Researcher: The target is an IS66 family transposase from Betaproteobacteria: MVPLRRRSREFPAHLPREVVEHKPQGCDCPECGGRLRKLGEDASEMLDYVPGYFRVIRHVRPRLSCSRCAKVVQEAAPSRPIARGMAAAGLLAQVVVAKYADHTPLYRQAGIYRRAGIELDRATLASWVRESAALLQPLADAVGRYVREAQKIHTDDT

The starting design is a 68-residue minibinder: GFFFDLIGLVESAKKSKNDIELSLDEDGTLRVKVGDEDVEVFNVPDENKDDVIKLFVYLLIYFKKKNQ

Structure prediction before any mutation:
């Protein structure tokens, strides 16, 4: 069993990887118009879940340099549901649905994931639930306005 | 009650055969559609809008699979 406390290259190697490449949109240096060439790349990994298994999303960000002026160009890292967090949206959704729709408490979820080879302690799962709720709060607020507007139509004589 | 309320909305829409859809307009406005009604979603920083969409879409997908 591989510990999950280490960074991206430490997720178990047997998990399937989906590679997402983030390249700058043009072939030309934005400073001087010179040709861009690849210097290297930065990569980071996030843990995700699809029904029935874990997967790893490997975000790759090539670093390019201009052959004329040496300017370095690199696309920004993609946003994460939890800032600097390792969990992608599918895994967060799995934890929330299991807890609230399937009534599977987080300590039991931790055991299920451990048997699948992924160590996620209860405190981590709890923080993901709190952060997921925070991320979705504006959606819940919008839905609440919709419900109140519908009720006004039906209660005009009160 | 936050997630219970949200899950309750999904269940209600499913029973009434109304779809719940999120959309992001060209001007950056995030909307939730329930049946024929659109509601604007306020107070989401631009950088978080894609994450809100992704997370909610996965919630819908997983909820449907659990209830089939």

Where do they meet?

Modeller: The binder's two helices cover a largely hydrophobic, helical surface that includes target Ala93, Val96, Tyr100, Leu136 and Leu139, while its third strand reaches target Tyr146. All structures and binding effects here are computed, not measured.

Researcher: Is binder Phe56→Tyr expected to enhance or reduce affinity?

Modeller: It is expected to reduce it greatly. Phe56, in the second helix, rests against target Leu139, and the variant has no reliable binding pose. The added hydroxyl probably suits these nonpolar surroundings poorly.

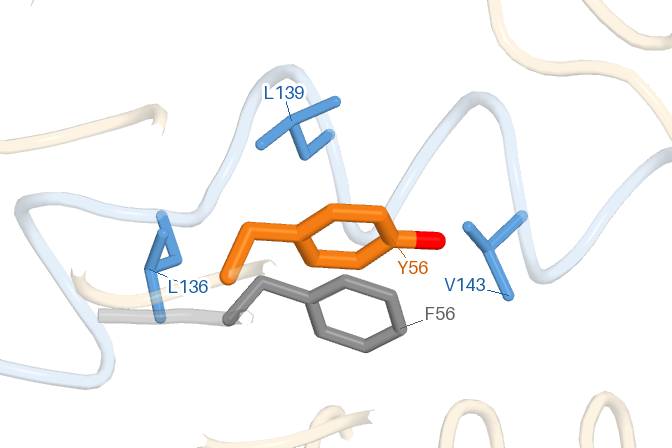
Binder Phe56→Tyr, with the old side chain gray, the new one orange, and target Leu136, Leu139 and Val143 blue. Each close-up shows one of several predicted models, with close polar atoms joined by dashes; some don't hold up in repeat predictions, and the text doesn't count them.

Researcher: How does Leu22→Phe rate as a change to binding?

Modeller: Very harmful, most likely. Leu22, in the first strand, only grazes target Leu139, yet the variant cannot be placed confidently. That contact explains little; the ring may disturb the binder's own packing.

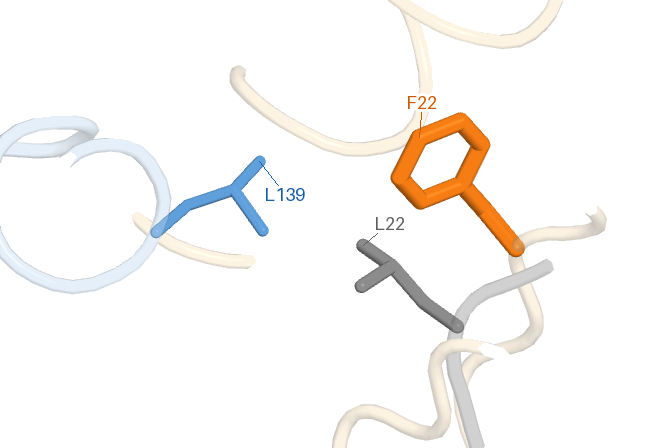
Leu22→Phe near target Leu139, with the variant laid onto the earlier pose.

Researcher: Do Val52→Ile and Tyr62→Ile together compromise recognition of the target?

Modeller: No, predicted recognition is about the same. Both lie in the second helix, and position 52 still meets target Leu135. Ile62 keeps target Ala93, Gln94 and Val97, but loses target Pro51, Gly90 and a hydrogen bond to the backbone of target Tyr49. Those contacts seem dispensable in this pairing. Only improvements carry forward, so the parent sequence stays.

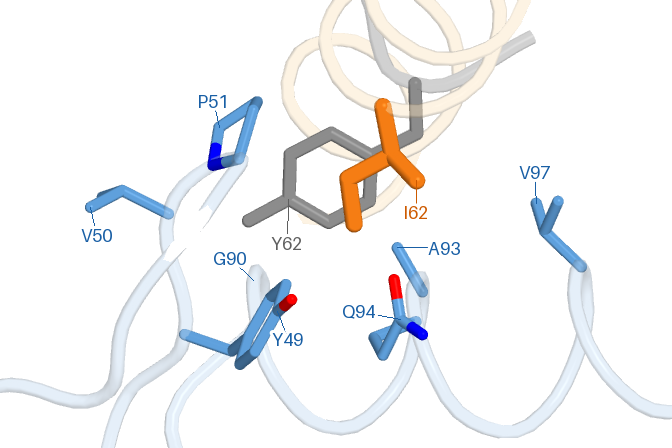
Tyr62→Ile beside target Tyr49, Pro51, Ala93, Gln94 and Val97.

Researcher: Should Leu22→Met raise or lower affinity?

Modeller: It is expected to lower it. Methionine has no consistent contact with target Leu139, and binder Tyr62 loses its hydrogen bond, although other contacts form. Since phenylalanine also fares badly, leucine's shape may help support the fold.

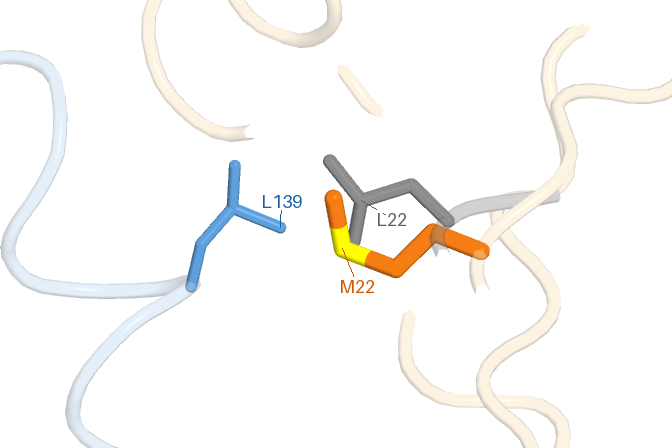
Leu22→Met near target Leu139.

Researcher: How would you rate Phe56→Asn?

Modeller: Most likely very harmful. A small amide replaces the ring against target Leu139, and no dependable pose emerges. Together with the tyrosine result, this suggests the position needs a fully nonpolar side chain.

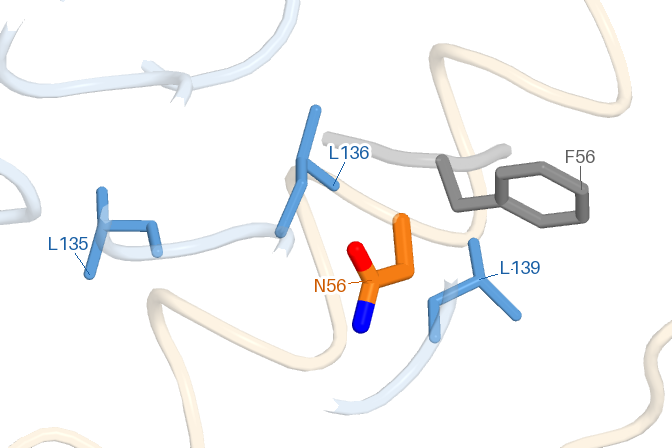
Phe56→Asn beside target Leu135, Leu136 and Leu139.

Researcher: Does Leu6→Asn with Glu40→Ile compromise recognition?

Modeller: Yes, severely, in the prediction. Leu6 in the first helix brushes target Leu136, and Glu40 in the third strand brushes target Ala142 and Arg145. The variant's placement is uncertain. These light contacts do not explain that, and neither mutation can be blamed alone.

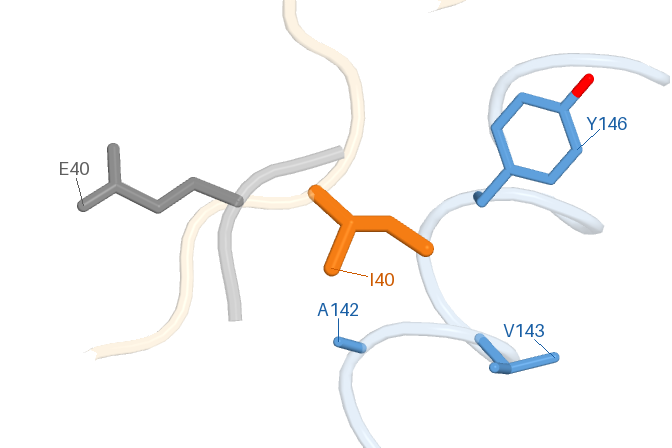
Glu40→Ile near target Ala142, Val143 and Tyr146.

Researcher: Is Phe2→Ile expected to enhance or reduce affinity?

Modeller: Neither, by prediction. At the start of the first helix, isoleucine keeps target Ala133, Gln137 and Ala140 while giving up Leu136, and binder Phe4 leaves target Tyr100. A smaller hydrophobic group appears sufficient.

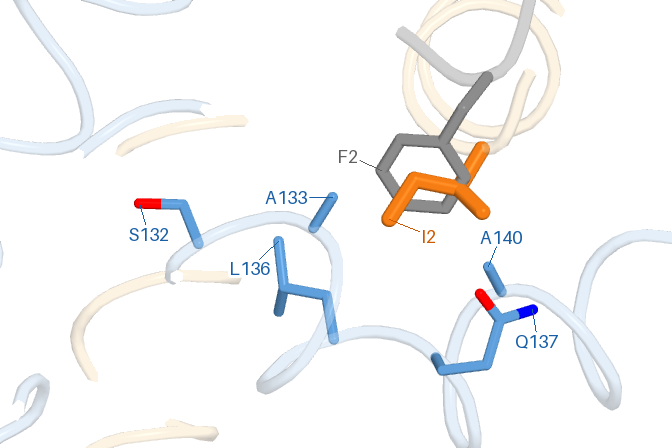
Phe2→Ile beside target Ala133, Leu136, Gln137 and Ala140.

Researcher: How does Leu9→Phe rate?

Modeller: Beneficial, most likely. Leu9, in the first helix, contacts target Val143. Phenylalanine keeps that contact and reaches target Tyr146, which binder Ser12 now touches too. The larger ring plausibly covers more of this hydrophobic patch. Phe9 joins the parent sequence.

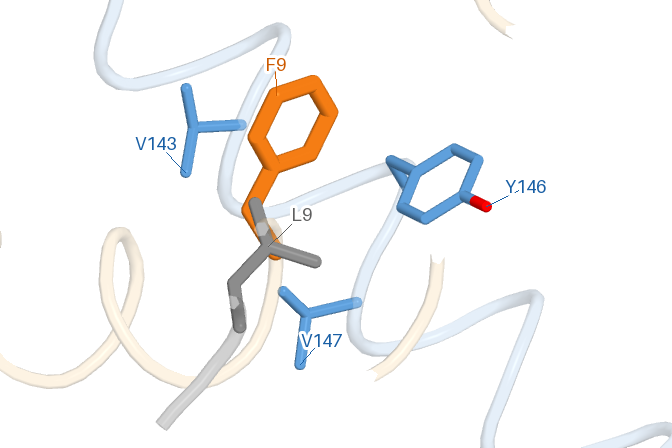
Leu9→Phe beside target Val143, Tyr146 and Val147.

Researcher: Does Leu55→Asp compromise recognition?

Modeller: Yes, predicted recognition suffers badly. Leu55, in the second helix, nestles among target Leu92, Ala93, Ser132 and Leu136. With aspartate there is no convincing pose, probably because burying a charge costs hydration with no opposite charge to compensate.

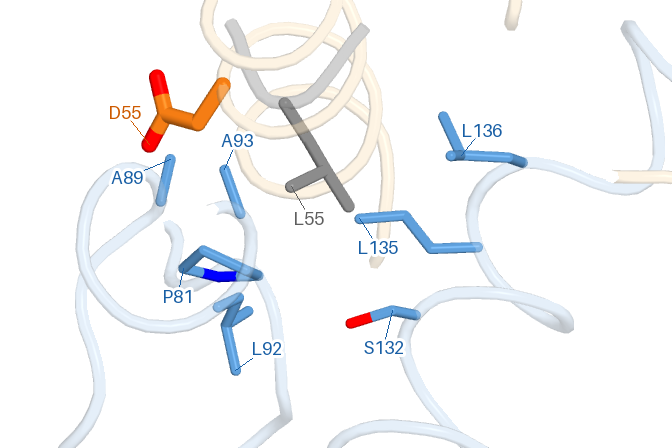
Leu55→Asp among target Leu92, Ala93, Ser132 and Leu136, with the variant laid onto the earlier pose.

Researcher: Should Ala13→Leu with Leu59→Phe raise or lower affinity?

Modeller: They are expected to lower it sharply. Ala13 in the first helix skims target Tyr146, while Leu59 in the second lies against target Ala93 and Val96. The variant finds no reliable placement. Both side chains grow, so crowding is plausible at either position.

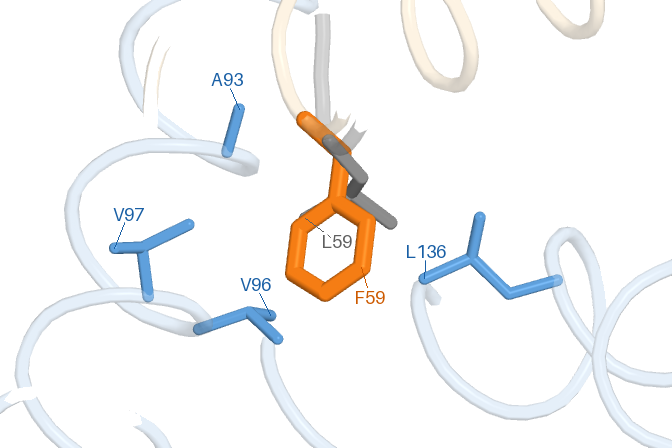
Leu59→Phe beside target Ala93, Val96, Val97 and Leu136.

Researcher: How would you rate Asp51→His?

Modeller: Most likely beneficial. Asp51, in the second helix, hydrogen-bonds to target Ser79 and touches Arg80 and Pro81. Histidine keeps these interactions, adds a hydrogen bond to the Ser79 backbone and reaches target Leu135. Its ring may suit this loop by combining polar bonding with packing, though contacts also shift elsewhere. His51 is carried forward with Phe9.

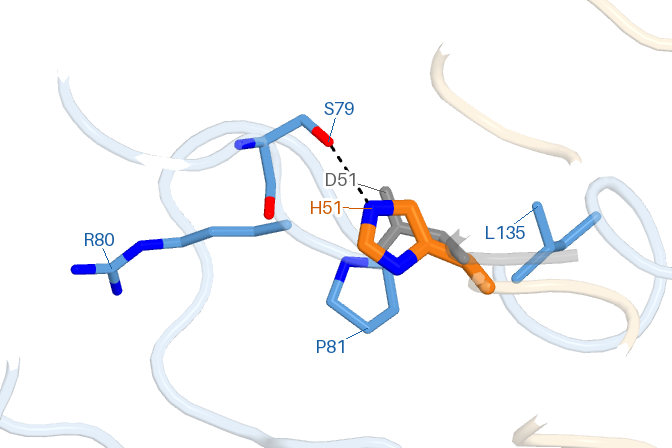
Asp51→His beside target Ser79, Arg80, Pro81 and Leu135.

Researcher: Does Val52→Ile alone compromise recognition?

Modeller: No, modelled recognition is essentially unaffected. Isoleucine keeps target Leu135 and extends to Leu139, but the extra contact brings no clear advantage, so valine stays.

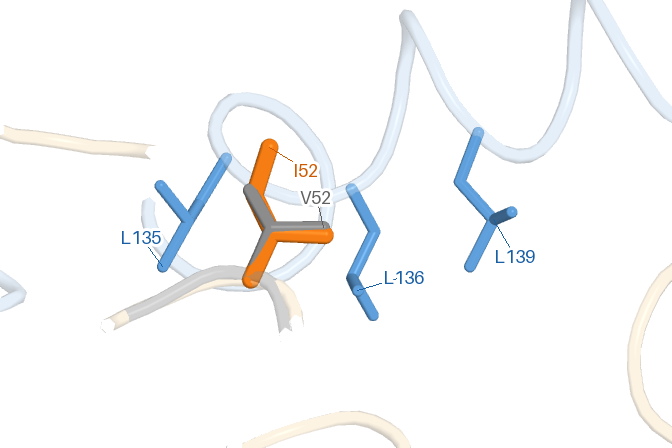
Val52→Ile beside target Leu135, Leu136 and Leu139.

Researcher: Is Leu6→Val expected to enhance or reduce affinity?

Modeller: It is expected to reduce it. Leucine's light touch on target Leu136 disappears, and binder Phe2 loses target Ala133, Leu136 and Ala140. Valine is shorter and less suited to helices, so it may alter how the first helix sits.

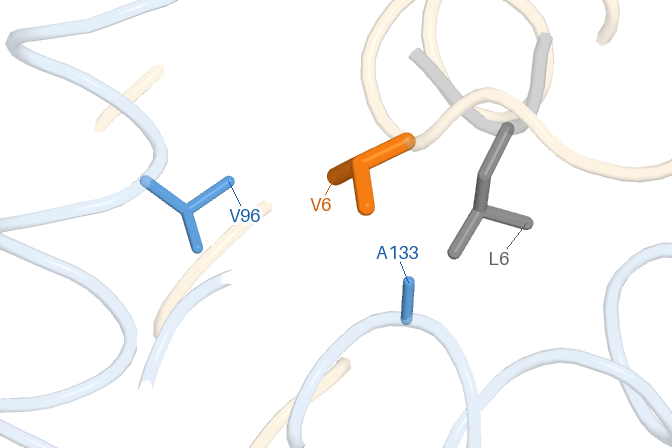
Leu6→Val near target Val96 and Ala133, with the old binder laid onto the new pose.

Researcher: How does Phe9→Asn with Val52→Tyr rate?

Modeller: Very harmful, most likely. In the parent sequence, Phe9 covers target Val143, Tyr146 and Val147, and Val52 meets target Leu135. The variant has no trustworthy pose. Lost hydrophobic cover at 9, added bulk at 52, or both could be responsible.

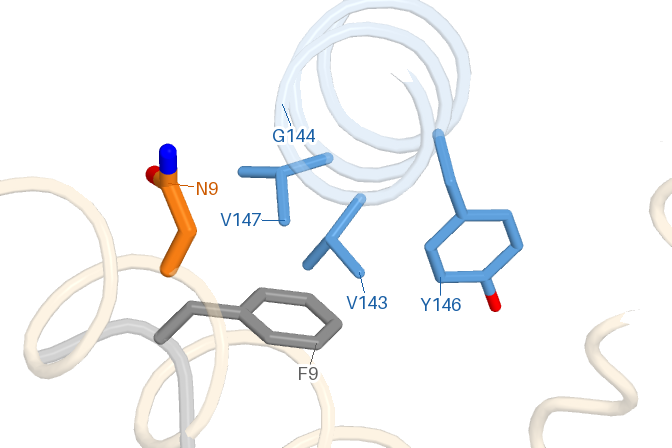
Phe9→Asn beside target Val143, Tyr146 and Val147.

Researcher: Does Phe2→Gln compromise recognition?

Modeller: No, it is predicted to be much the same. Glutamine gives up the ring's packing and only grazes target Gln137, Ala140 and Asp141. Binder Leu6 settles against target Leu136, Leu139 and Ala140, which may compensate.

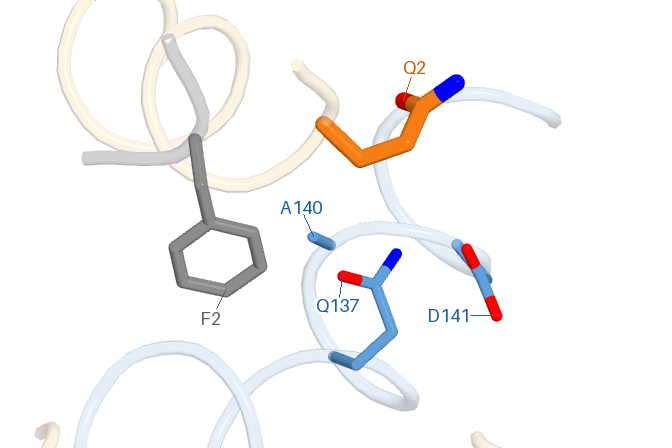
Phe2→Gln near target Gln137, Ala140 and Asp141, with the old binder laid onto the new pose.

Researcher: Should Phe2→Ser raise or lower affinity?

Modeller: It is expected to do neither. Serine scarcely reaches target Gln137 and Ala140, but binder Leu6 again gains contacts, and the backbone of binder Gly1 hydrogen-bonds to Gln137. The ring seems optional, though Phe2 stays.

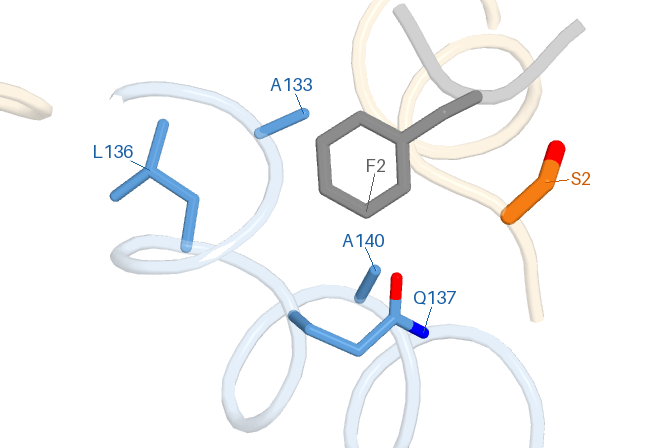
Phe2→Ser near target Ala133, Leu136, Gln137 and Ala140.

Researcher: How would you rate Phe42→Asp?

Modeller: Neutral, most likely. This loop residue trades packing against target Arg145 for a salt bridge with it. Arginine can partner either a ring or a carboxylate, and here the two seem comparable.

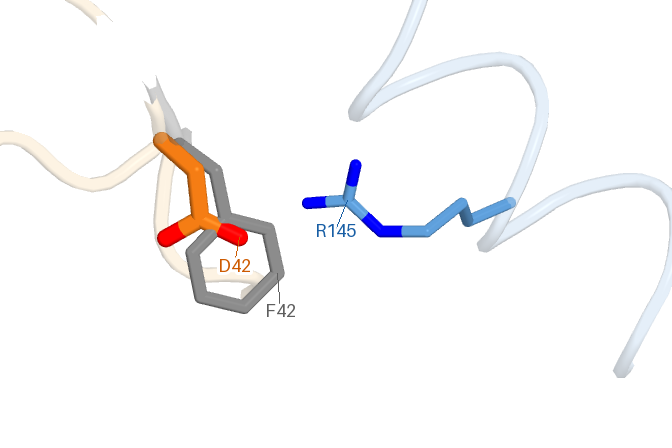
Phe42→Asp beside target Arg145.

Researcher: Does Val39→Ser compromise recognition?

Modeller: No, predicted recognition hardly changes. Val39, in the third strand, lies against target Ala142 and Tyr146, whereas serine just brushes Ala142. Binder residues 40 to 42 also lose contacts, suggesting that this edge contributes little.

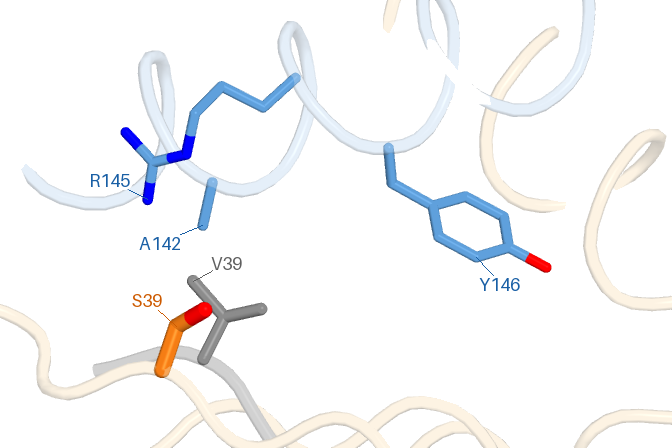
Val39→Ser near target Ala142, Arg145 and Tyr146.

Researcher: Is Phe3→Leu with Leu55→Met expected to enhance or reduce affinity?

Modeller: The pair is expected to enhance it. In the first helix, Leu3 keeps target Val96, Tyr100, Ala133 and Leu136 but releases Val129 and Ser132. Met55 keeps target Leu92, Ala93 and Leu136, exchanging Ser132 for Ala89, and binder Leu6 gains packing. A smaller side chain and a more flexible one may let the helices seat better, but their effects cannot be separated. Both are kept.

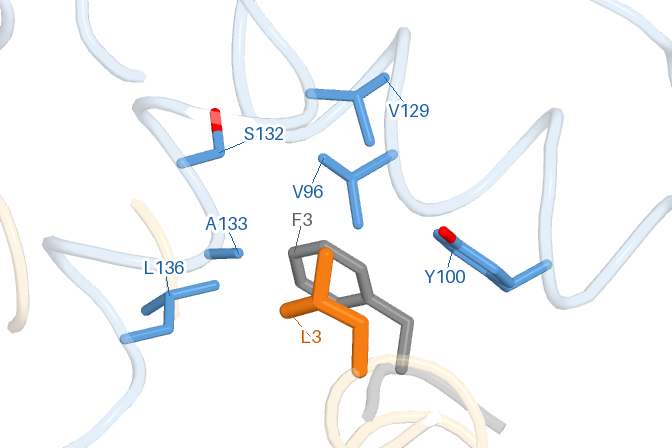
Phe3→Leu among target Val96, Tyr100, Val129, Ser132, Ala133 and Leu136.

Researcher: Which design is best overall?

Modeller: The one carrying Phe3→Leu, Leu9→Phe, Asp51→His and Leu55→Met, which has a confidently modelled interface and is predicted to bind far better than the start: GFLFDLIGFVESAKKSKNDIELSLDEDGTLRVKVGDEDVEVFNVPDENKDHVIKMFVYLLIYFKKKNQ

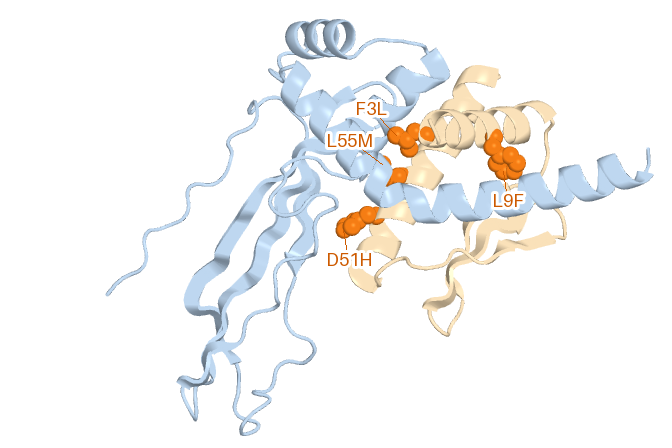
The final complex, with the target pale blue, the binder pale orange and the side chains that differ from the start as orange spheres.

Researcher: What does this target want from a binder?

Modeller: The predictions favor closely fitted hydrophobic side chains on both helices. That means binder Phe9 against target Val143, Tyr146 and Val147, binder Phe56 against target Leu139, and the binder pair Leu3 and Met55 around target Leu136. At the target's Ser79 loop, they favor histidine at binder position 51, which can both hydrogen-bond and pack. They also favor keeping binder Leu6 and Leu22, even though their starting contacts look minor.

Binder positions 2, 39 and 42 tolerate polar residues, and 52 and 62 tolerate isoleucine, without predicted gain. The predictions disfavor aspartate at 55, polar groups at 56, valine at 6, and phenylalanine or methionine at 22. They also disfavor enlarging 13 and 59 together, Asn6 with Ile40, and Asn9 with Tyr52, though those warnings apply only to the pairs.